Reshaping an antibody Fv against a bacterial DUF4304 domain-containing protein

The starting design was an antibody Fv that sat across a mostly helical face of its target, a bacterial DUF4304 domain-containing protein, using both its heavy chain (HC) and light chain (LC). All structures and binding changes here were computed, not measured.

Target: MPMLGDRGFSFDGSRTFRRSLSNGTIAQLVNFQLGQRSQEGRFTVNLGVFVLGELLSNPPAVTASNALEHHCSGPRRTRLGTMHPGLIPALANVPLVGALLGPKDVWWPFVEDQGRTDTSLRECLLLLERHGFAWLAQATPRGASDD

Starting design: VH: EVQLVQSGPELKKPGASVKVSCKASGYTITHHSTNWVRQAPGQGLEWMGWIIRSLDEITYADDFKGRFVFSLDTSVSTAYLQISSLKAEDTAVYYCERGSDYNNWGQGTLVTVSS VL: DIQVTQSPSSLSASVGDRVTITCITSTDVNNFLNWYQQKPGKVPKLLISGASNLQPGVPSRFSGSGSGTDFTLTISSLQPEDVATYYCLQSNVYTDTFGQGTKVEIK

Structure prediction before any mutation:
């Protein structure tokens, strides 16, 4: 939270941090998503860049102040966990094995064990600092300006 | 304009200490990691580690654990590299570099250690 | 720490030649591999980020490819101003590691 606030992201009171750009026509999004079913007790982080008017399929009520990751075009959204190299990287390049055991969309434990939750959050924030913010910048239209 | 301006060259004797400064301007220093990179004369680039203030994270590469200390003074937007118990093999150019984009380097600081 | 093996350590080629430099990492680094050019007495200059993303102002004769553990920098037509030492850098989640460097010269 402090890391995101220091960078100009505002929390919406739910699960989404948004940084407004270009007079509110663009938003960078960091969204924490709780897992369901097979991912219950875990979370992931969605990254997105919303551009007002870019997806014609968006309802007219969707703006930079309320956009979610699925309101971002495909090239302007990803999951932070896909930036993790995976648990068995040496096998990822072996044909057929790599498809089964290679890099994955990492989801982090969010359970009663506070030590595991703190470790999960710290790894997530390290990945965001190392690669996530750079990805958001690269996915943002050139010439966008801070608000 | 993003800039990283390092302190000037240092001439030291073995056993002394040195503190290299890296002043950042044009960005908020706590929004990016600050990397330290060494290049001995005629040699390649070596990543020494980073400091990430937003996470209270300091990481040293294996060869740089011990005598090398990174620190940050946010009030003056300055990162520091301190090397204690200087050895002749510490003679090198030391760079600071802004992480995340990997395209903003200080000009380098030559530290010469000779008897 | 992740090992990065860069090859060759040096090469000599003629103006107009196609030049390739490779980096192999000991573990999968996804696409987080950068390429730098360093001329004598100068700071390193980023050419390619994220394995294949050409930086603004870098000539289009430079290109990068690869993912996972095997990466290549290509200069499609070597020019006199390309005489430099080239480095790759892996930048995974936990550490950075430079390759040993490749010195490129004109015959």
């Amino acid at each position: 939270m402090p890391m995101l606030g220091d960078r100009g992201f505002s929390f919406d009171g739910s699960r989404t941090f948004r940084r407004s750009l270009s007079n509110g026509t663009i938003a960078q999004l960091v969204n924490f998503q709780l897992g369901q079913r097979s991912q219950e007790g875990r979370f992931t982080v969605n990254l997105g860049v919303f551009v007002l008017g870019e997806l014609l399929s968006n309802p007219p009520a969707v703006t930079a102040s309320n956009a979610l990751e699925h309101h971002c075009s495909g090239p302007r959204r990803t999951r932070l966990g896909t930036m993790h190299p995976g648990l068995i990287p040496a096998l990822a390049n072996v044909p057929l094995v790599g498809a089964l055991l290679g890099p994955k969309d990492v989801w982090w434990p969010f359970v009663e064990d506070q030590g595991r939750t703190d470790t999960s959050l710290r790894e997530c924030l390290l990945l965001l600092e190392r690669h996530g913010f750079a990805w958001l910048a690269q996915a943002t239209p050139r010439g966008a300006s801070d608000d | 304009e993003v800039q990283l301006v390092q302190s000037g060259p240092e001439l030291k004797k073995p056993g002394a200490s040195v503190k290299v400064s890296c002043k950042a301007s044009g960005y908020t220093i706590t929004h990016h990691s600050t990397n330290w990179v060494r290049q001995a004369p005629g040699q390649g680039l070596e990543w020494m580690g980073w400091i990430i203030r937003s996470l209270d994270e300091i990481t040293y590469a294996d060869d740089f654990k011990g005598r090398f200390v990174f620190s940050l003074d946010t009030s003056v937007s300055t990162a520091y590299l301190q090397i204690s118990s200087l050895k002749a093999e510490d003679t090198a150019v030391y760079y600071c570099e802004r992480g995340s984009d990997y395209n903003n380097w200080g000009q380098g600081t030559l530290v010469t250690v000779s008897s | 720490d992740i090992q990065v093996t860069q090859s060759p350590s040096s090469l000599s080629a003629s103006v107009g030649d196609r030049v390739t430099i490779t980096c192999i990492t000991s573990t999968d680094v996804n696409n987080f591999l950068n390429w730098y050019q360093q001329k004598p007495g100068k700071v390193p200059k980023l050419l390619i980020s994220g394995a294949s993303n050409l930086q603004p102002g870098v000539p289009s004769r430079f290109s990068g490819s690869g993912s996972g553990t095997d990466f290549t920098l290509t200069i499609s037509s070597l020019q006199p101003e390309d005489v430099a030492t080239y480095y790759c850098l892996q930048s995974n989640v936990y550490t950075d590691t430079f390759g040993q460097g490749t010195k490129v010269e004109i015959k």

Numbering runs sequentially along each chain, without an antibody scheme. Binder residues carry HC or LC, and all others belong to the target.

At the start, target Arg130 made a salt bridge with LC Asp96, hydrogen-bonded to the CDR-L3 backbone and HC Tyr102, and lay against HC Trp50. LC Phe32 covered Met83 and His131. CDR-H2 ran along the helix from Arg122 to Glu129, while HC His31 reached Asp6 and Arg7. This design was the current lead going in.

Trial 1 changed HC histidine 31 to tyrosine and HC isoleucine 52 to tyrosine. There was reason to expect weaker binding. HC His31 had hydrogen-bonded to Asp6 and Arg7, and HC Ile52 had rested on Glu129. The variant could not be placed reliably, so crowding by a ring at HC 52 was only a possible explanation.

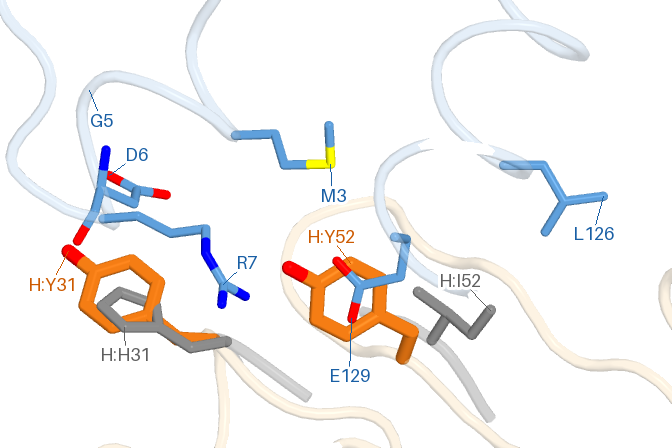
HC histidine 31 to tyrosine and HC isoleucine 52 to tyrosine near Asp6, Arg7 and Glu129, with old side chains gray, new ones orange and target residues blue. Only one of the repeated predictions is pictured each time, with dashes for its possible hydrogen bonds; the description keeps to bonds found in a majority of the models.

Trial 2 set LC phenylalanine 32 to proline, LC asparagine 92 to valine and LC threonine 95 to glycine against the current lead, and the predicted advantage went to the lead. No dependable pose emerged. Proline removed the ring covering Met83 and His131, while the other mutations may have disturbed the backbone that held Arg130.

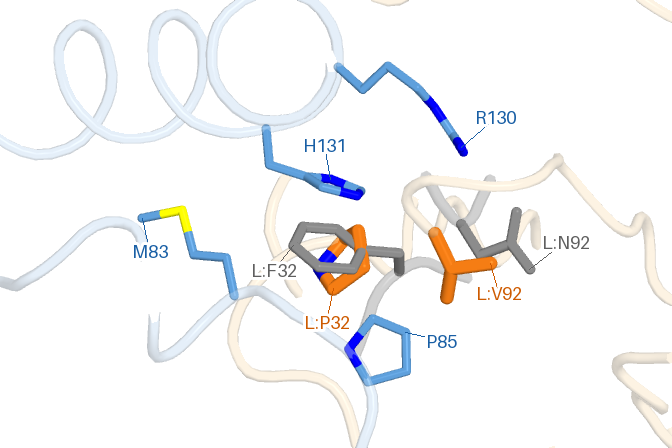
LC asparagine 92 to valine and LC phenylalanine 32 to proline, with Met83, Arg130 and His131.

Trial 3 combined HC histidine 31 to tyrosine, HC histidine 32 to arginine and HC aspartate 101 to glutamate. The computed call was far better. HC Tyr31 traded the histidine's hydrogen bonds for packing against Pro2, Met3 and Asp6. HC Arg32 formed a salt bridge with Asp6, despite lying near the like-charged Arg7, and HC Glu101, one carbon longer than the unengaged aspartate, paired with Arg7. HC Thr28 and HC Ser33 also gained hydrogen bonds, to Asp6 and Glu129 respectively. Matching two adjacent target charges probably helped, though no mutation was tested alone. All three were carried forward.

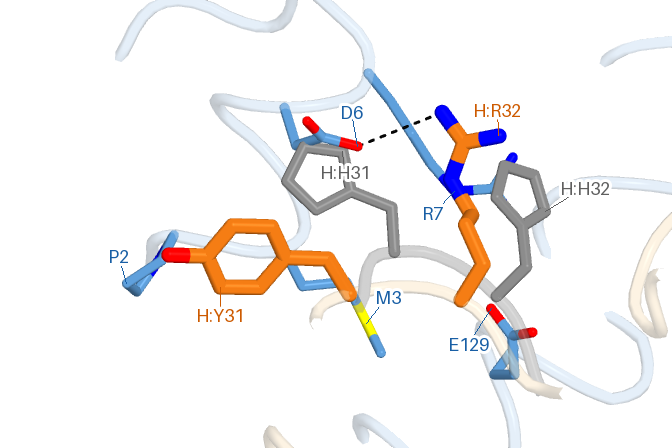
HC histidine 31 to tyrosine and HC histidine 32 to arginine, with Pro2, Met3, Asp6 and Arg7.

With HC isoleucine 52 to arginine and LC tyrosine 94 to lysine applied in trial 4, predicted binding was greatly reduced. The old side chains had leaned on Glu129 and Leu126, respectively. Arginine beside a glutamate looks attractive, but the variant had no trustworthy pose, and long charged side chains may have suited these packing sites poorly.

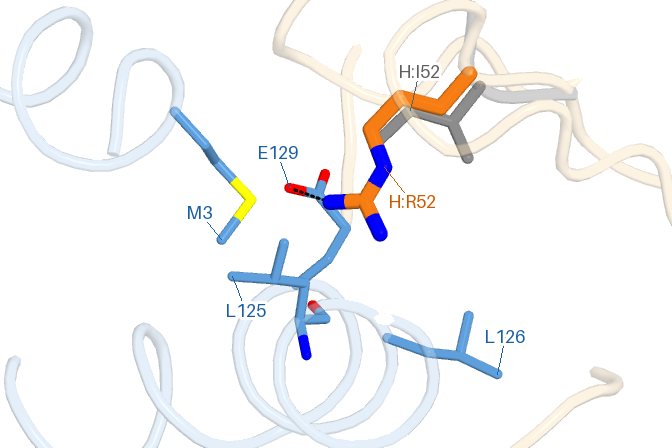
HC isoleucine 52 to arginine, with Met3, Leu125, Leu126 and Glu129.

In the trial 5 variant, carrying HC serine 33 to asparagine, HC tryptophan 50 to glutamate and LC tyrosine 94 to glutamate, the modelled hold on the target was far weaker. HC Ser33 had hydrogen-bonded to Glu129, and both aromatic residues had touched Leu126. The new arrangement was uncertain, but replacing two rings with carboxylates beside a leucine plausibly cost hydrophobic contact.

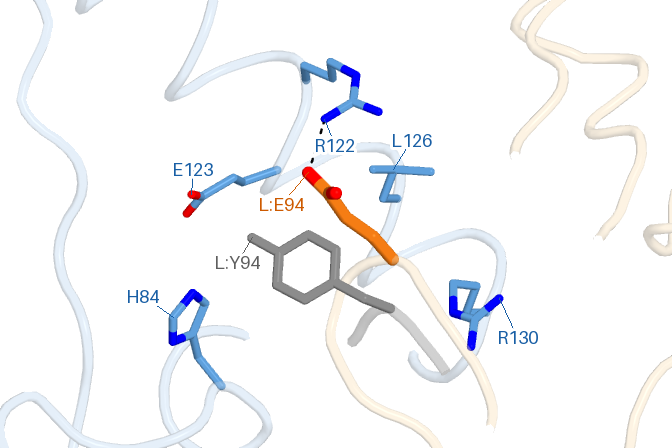
LC tyrosine 94 to glutamate, with Glu123, Leu126 and Arg130.

Trial 6 changed LC asparagine 30 to serine and LC serine 49 to asparagine. There was reason to expect binding neither stronger nor weaker. LC 30 only grazed the target before and after. Framework position LC 49 lost its hydrogen bond to Gln138, while LC Phe32 picked up contact with Pro85. These small changes may have cancelled, and neither mutation was kept.

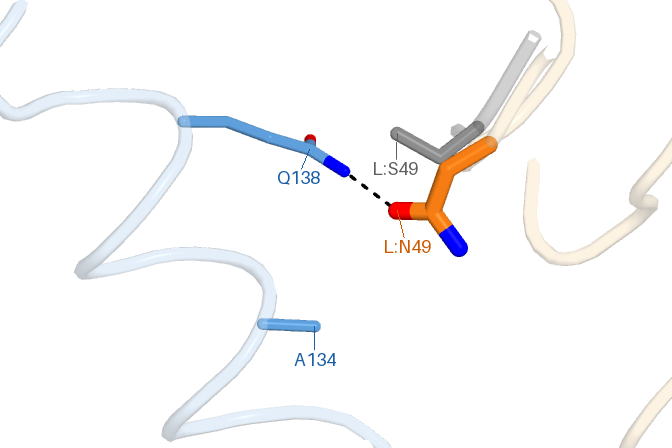
LC serine 49 to asparagine, with Ala134 and Gln138.

Trial 7 compared HC tyrosine 31 to tryptophan plus HC asparagine 35 to valine with the current lead, and the prediction favored the lead. Tryptophan covered the same Pro2, Met3 and Asp6, finding no new partner. HC 35 lost its faint contact with Arg130, and a backbone hydrogen bond to His131 moved from LC Asn92 to LC Ser91. The contacts did not clearly explain the decline.

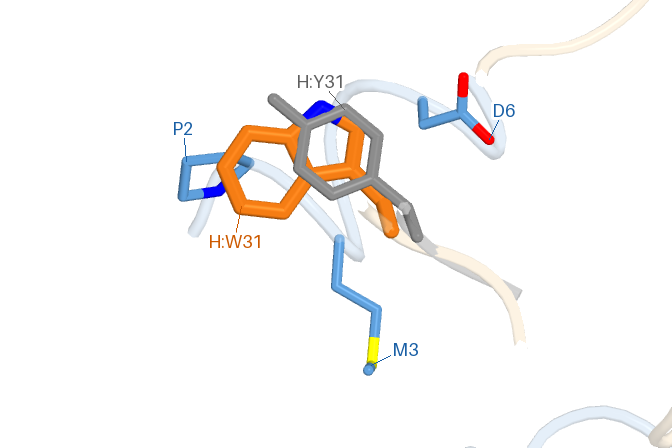
HC tyrosine 31 to tryptophan, with Pro2, Met3 and Asp6.

Trial 8 brought HC leucine 55 to phenylalanine, HC tyrosine 102 to arginine and LC aspartate 96 to leucine. The computed call was far worse, with no reliable placement. HC Leu55 had nestled among Met3, Leu125 and Leu126, and the other two residues had given Arg130 a hydrogen bond and a salt bridge. Removing both partners while adding a positive charge nearby was a likely cause, although the bulkier ring could have contributed.

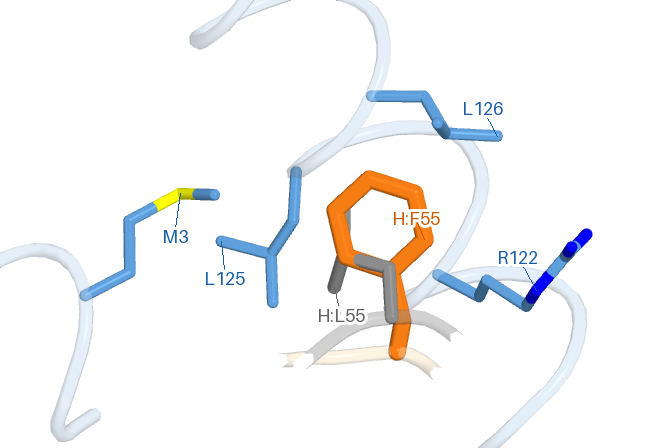
HC leucine 55 to phenylalanine, with Met3, Arg122, Leu125 and Leu126.

With HC tyrosine 31 to histidine, HC arginine 32 to histidine and LC serine 91 to lysine applied in trial 9, binding was expected to drop. Restoring the histidines gave up the Pro2 and Met3 packing and the Asp6 salt bridge. HC Glu101, though unchanged, lost its bridge to Arg7, suggesting that the two loops worked together. LC Lys91 also put a positive charge near Arg130, so the reversions could not take sole blame.

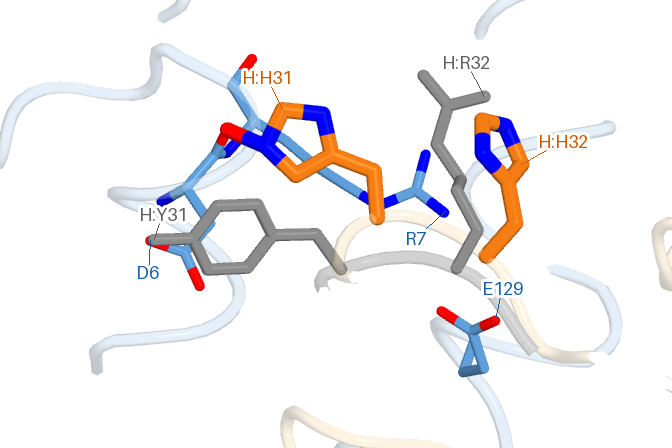
HC tyrosine 31 to histidine and HC arginine 32 to histidine, with Asp6, Arg7 and Glu129.

In the trial 10 variant, with HC tyrosine 31 to proline, HC arginine 32 to valine and LC phenylalanine 32 to tyrosine, the predicted hold was weaker. HC Pro31 kept Met3 and Asp6 but missed Pro2, and the short, neutral HC Val32 could not pair with Asp6. LC Tyr32 added a hydrogen bond to the Met83 backbone, which apparently did not compensate.

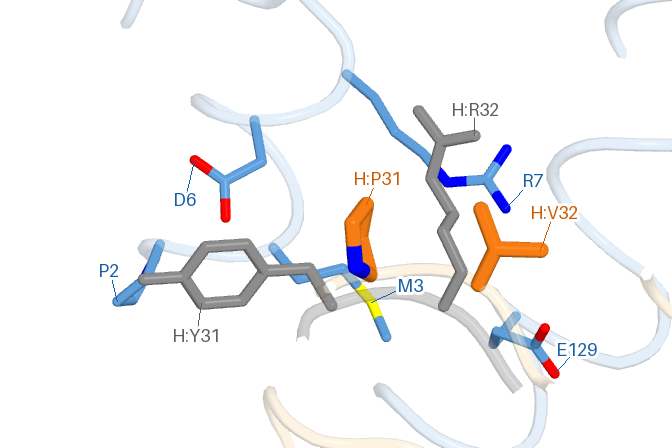
HC tyrosine 31 to proline and HC arginine 32 to valine, with Pro2, Met3, Asp6 and Arg7.

Trial 11 changed HC isoleucine 52 to leucine and LC asparagine 53 to serine. There was reason to expect stronger binding. HC Leu52 rested on Glu129 as isoleucine had, and LC Ser53 stayed against Gln138 while losing the asparagine's hydrogen bond. Leucine's different branching may have fitted the helix better, but the contacts showed no obvious gain. Both mutations joined the current lead.

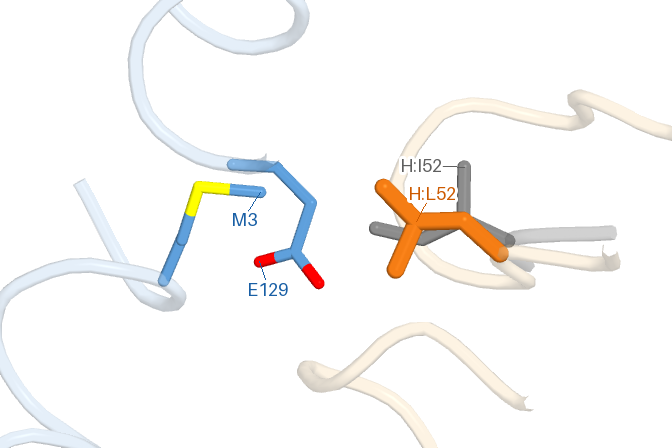
HC isoleucine 52 to leucine, with Met3 and Glu129.

Trial 12 set HC leucine 52 to valine, LC serine 53 to lysine and LC glutamine 55 to glycine against the current lead, which held a large predicted advantage. The shorter HC Val52 no longer reached Glu129. LC Lys53 still touched Gln138, and LC Gly55 lost a marginal contact with Arg142. HC Leu55 also came off Met3, and LC Val93 off Leu126, suggesting a wider loosening.

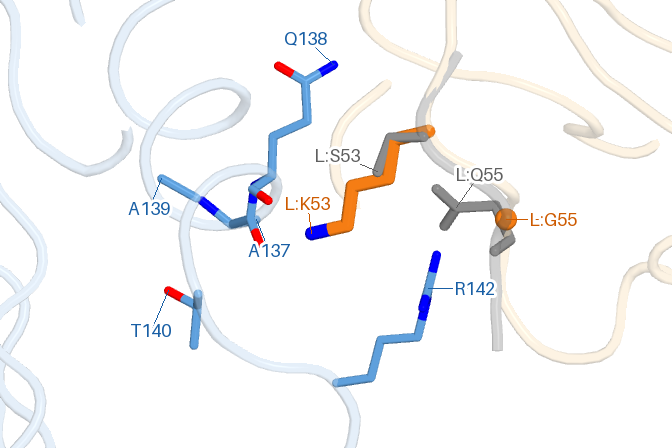
LC serine 53 to lysine and LC glutamine 55 to glycine, with Gln138 and Arg142.

Trial 13 paired LC phenylalanine 32 to tyrosine with LC tyrosine 94 to phenylalanine. The computed call was far worse. LC 32 still covered Met83 and His131, this time without the hydrogen bond seen in trial 10, and LC 94 only brushed Arg130 in both models. The contacts left it unexplained why adding one hydroxyl and removing another cost so much.

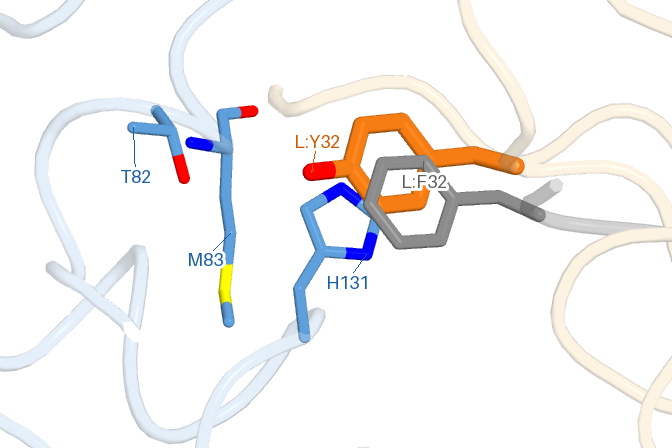
LC phenylalanine 32 to tyrosine, with Thr82, Met83 and His131.

With HC serine 54 to methionine and LC phenylalanine 32 to glutamate applied in trial 14, modelled binding fell sharply. HC Met54 settled against Met3, but HC Tyr31 and HC Leu55 lost that contact, perhaps displaced. LC Glu32 kept His131 and lost Met83, consistent with a carboxylate being a poor partner for methionine. New contacts from LC Thr27 to Pro89 and Ala90 did not rescue the variant.

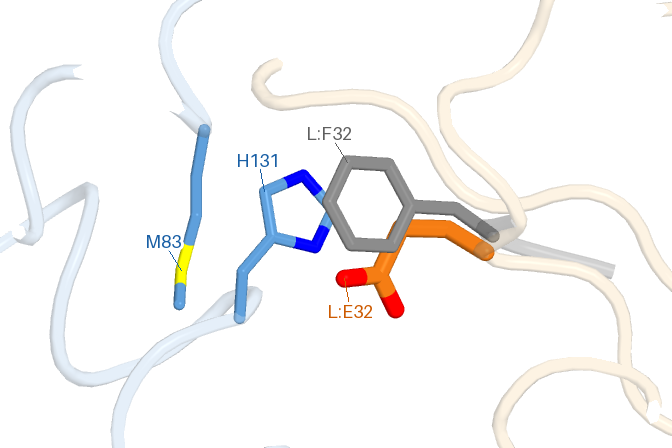
LC phenylalanine 32 to glutamate, with Met83 and His131.

In the trial 15 variant, carrying LC serine 53 to proline and LC asparagine 92 to aspartate, the predicted hold was weaker. LC Pro53 remained against Gln138, and LC Asp92 kept the backbone hydrogen bond to Arg130 and added one to His131. Nothing there accounted for the loss, though loop strain or the cost of burying a charge was possible.

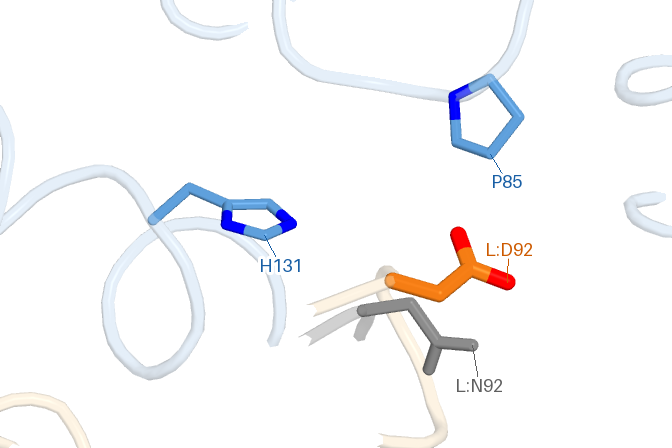
LC asparagine 92 to aspartate, with Pro85 and His131.

Trial 16 changed HC leucine 55 to valine and HC glycine 99 to alanine. There was reason to expect tighter binding. HC Val55 gave up Met3, kept Leu125 and Leu126, and added packing to its backbone hydrogen bond with Arg122. HC Ala99, like the glycine, only skimmed Glu129, but may have steadied CDR-H3. Elsewhere, HC Glu57 gained contact with Leu126, and HC Tyr31 and HC Glu101 made new contacts with Arg7. Both mutations were kept, their shares unresolved.

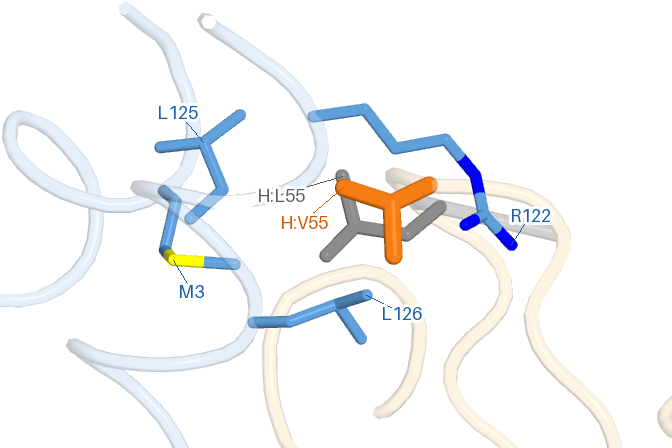
HC leucine 55 to valine, with Met3, Arg122, Leu125 and Leu126.

The best design overall combined the mutations of trials 3, 11 and 16: HC Tyr31, HC Arg32, HC Leu52, HC Val55, HC Ala99, HC Glu101 and LC Ser53. It was predicted to bind far better than the start, with moderate confidence in the modelled interface.

Final design: VH: EVQLVQSGPELKKPGASVKVSCKASGYTITYRSTNWVRQAPGQGLEWMGWILRSVDEITYADDFKGRFVFSLDTSVSTAYLQISSLKAEDTAVYYCERASEYNNWGQGTLVTVSS VL: DIQVTQSPSSLSASVGDRVTITCITSTDVNNFLNWYQQKPGKVPKLLISGASSLQPGVPSRFSGSGSGTDFTLTISSLQPEDVATYYCLQSNVYTDTFGQGTKVEIK

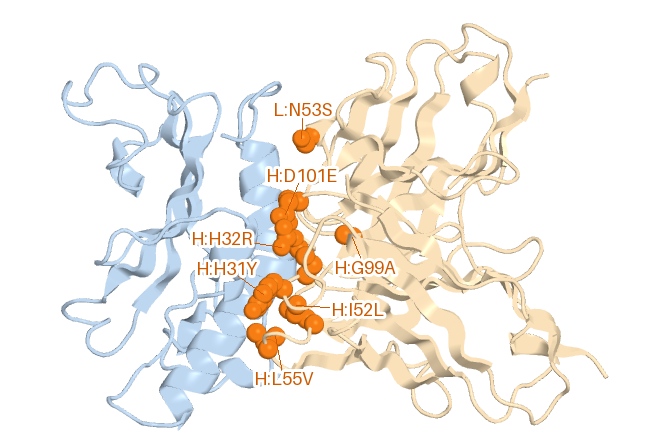
The whole final complex, with the target pale blue, the binder pale orange and side chains that differ from the start as orange spheres.

Against this target, the predictions favored tyrosine at HC 31 over Pro2 and Met3, with arginine at HC 32 and glutamate at HC 101 matching Asp6 and Arg7. Along the helix from Arg122 to Glu129, they favored aliphatic packing from leucine at HC 52 and valine at HC 55, alongside polar contacts from HC Ser33 and HC Glu57. Every lead kept LC Asp96 and the CDR-L3 backbone for Arg130, the rings of HC Trp50 and LC Tyr94, and LC Phe32 for Met83 and His131.

The predictions disfavored variants that replaced LC Phe32, put charges in place of hydrophobic packing residues, added positive charge near Arg130 or gave up the Asp6 salt bridge. Because every trial changed several residues, these preferences were firmer for the combinations than for any single mutation.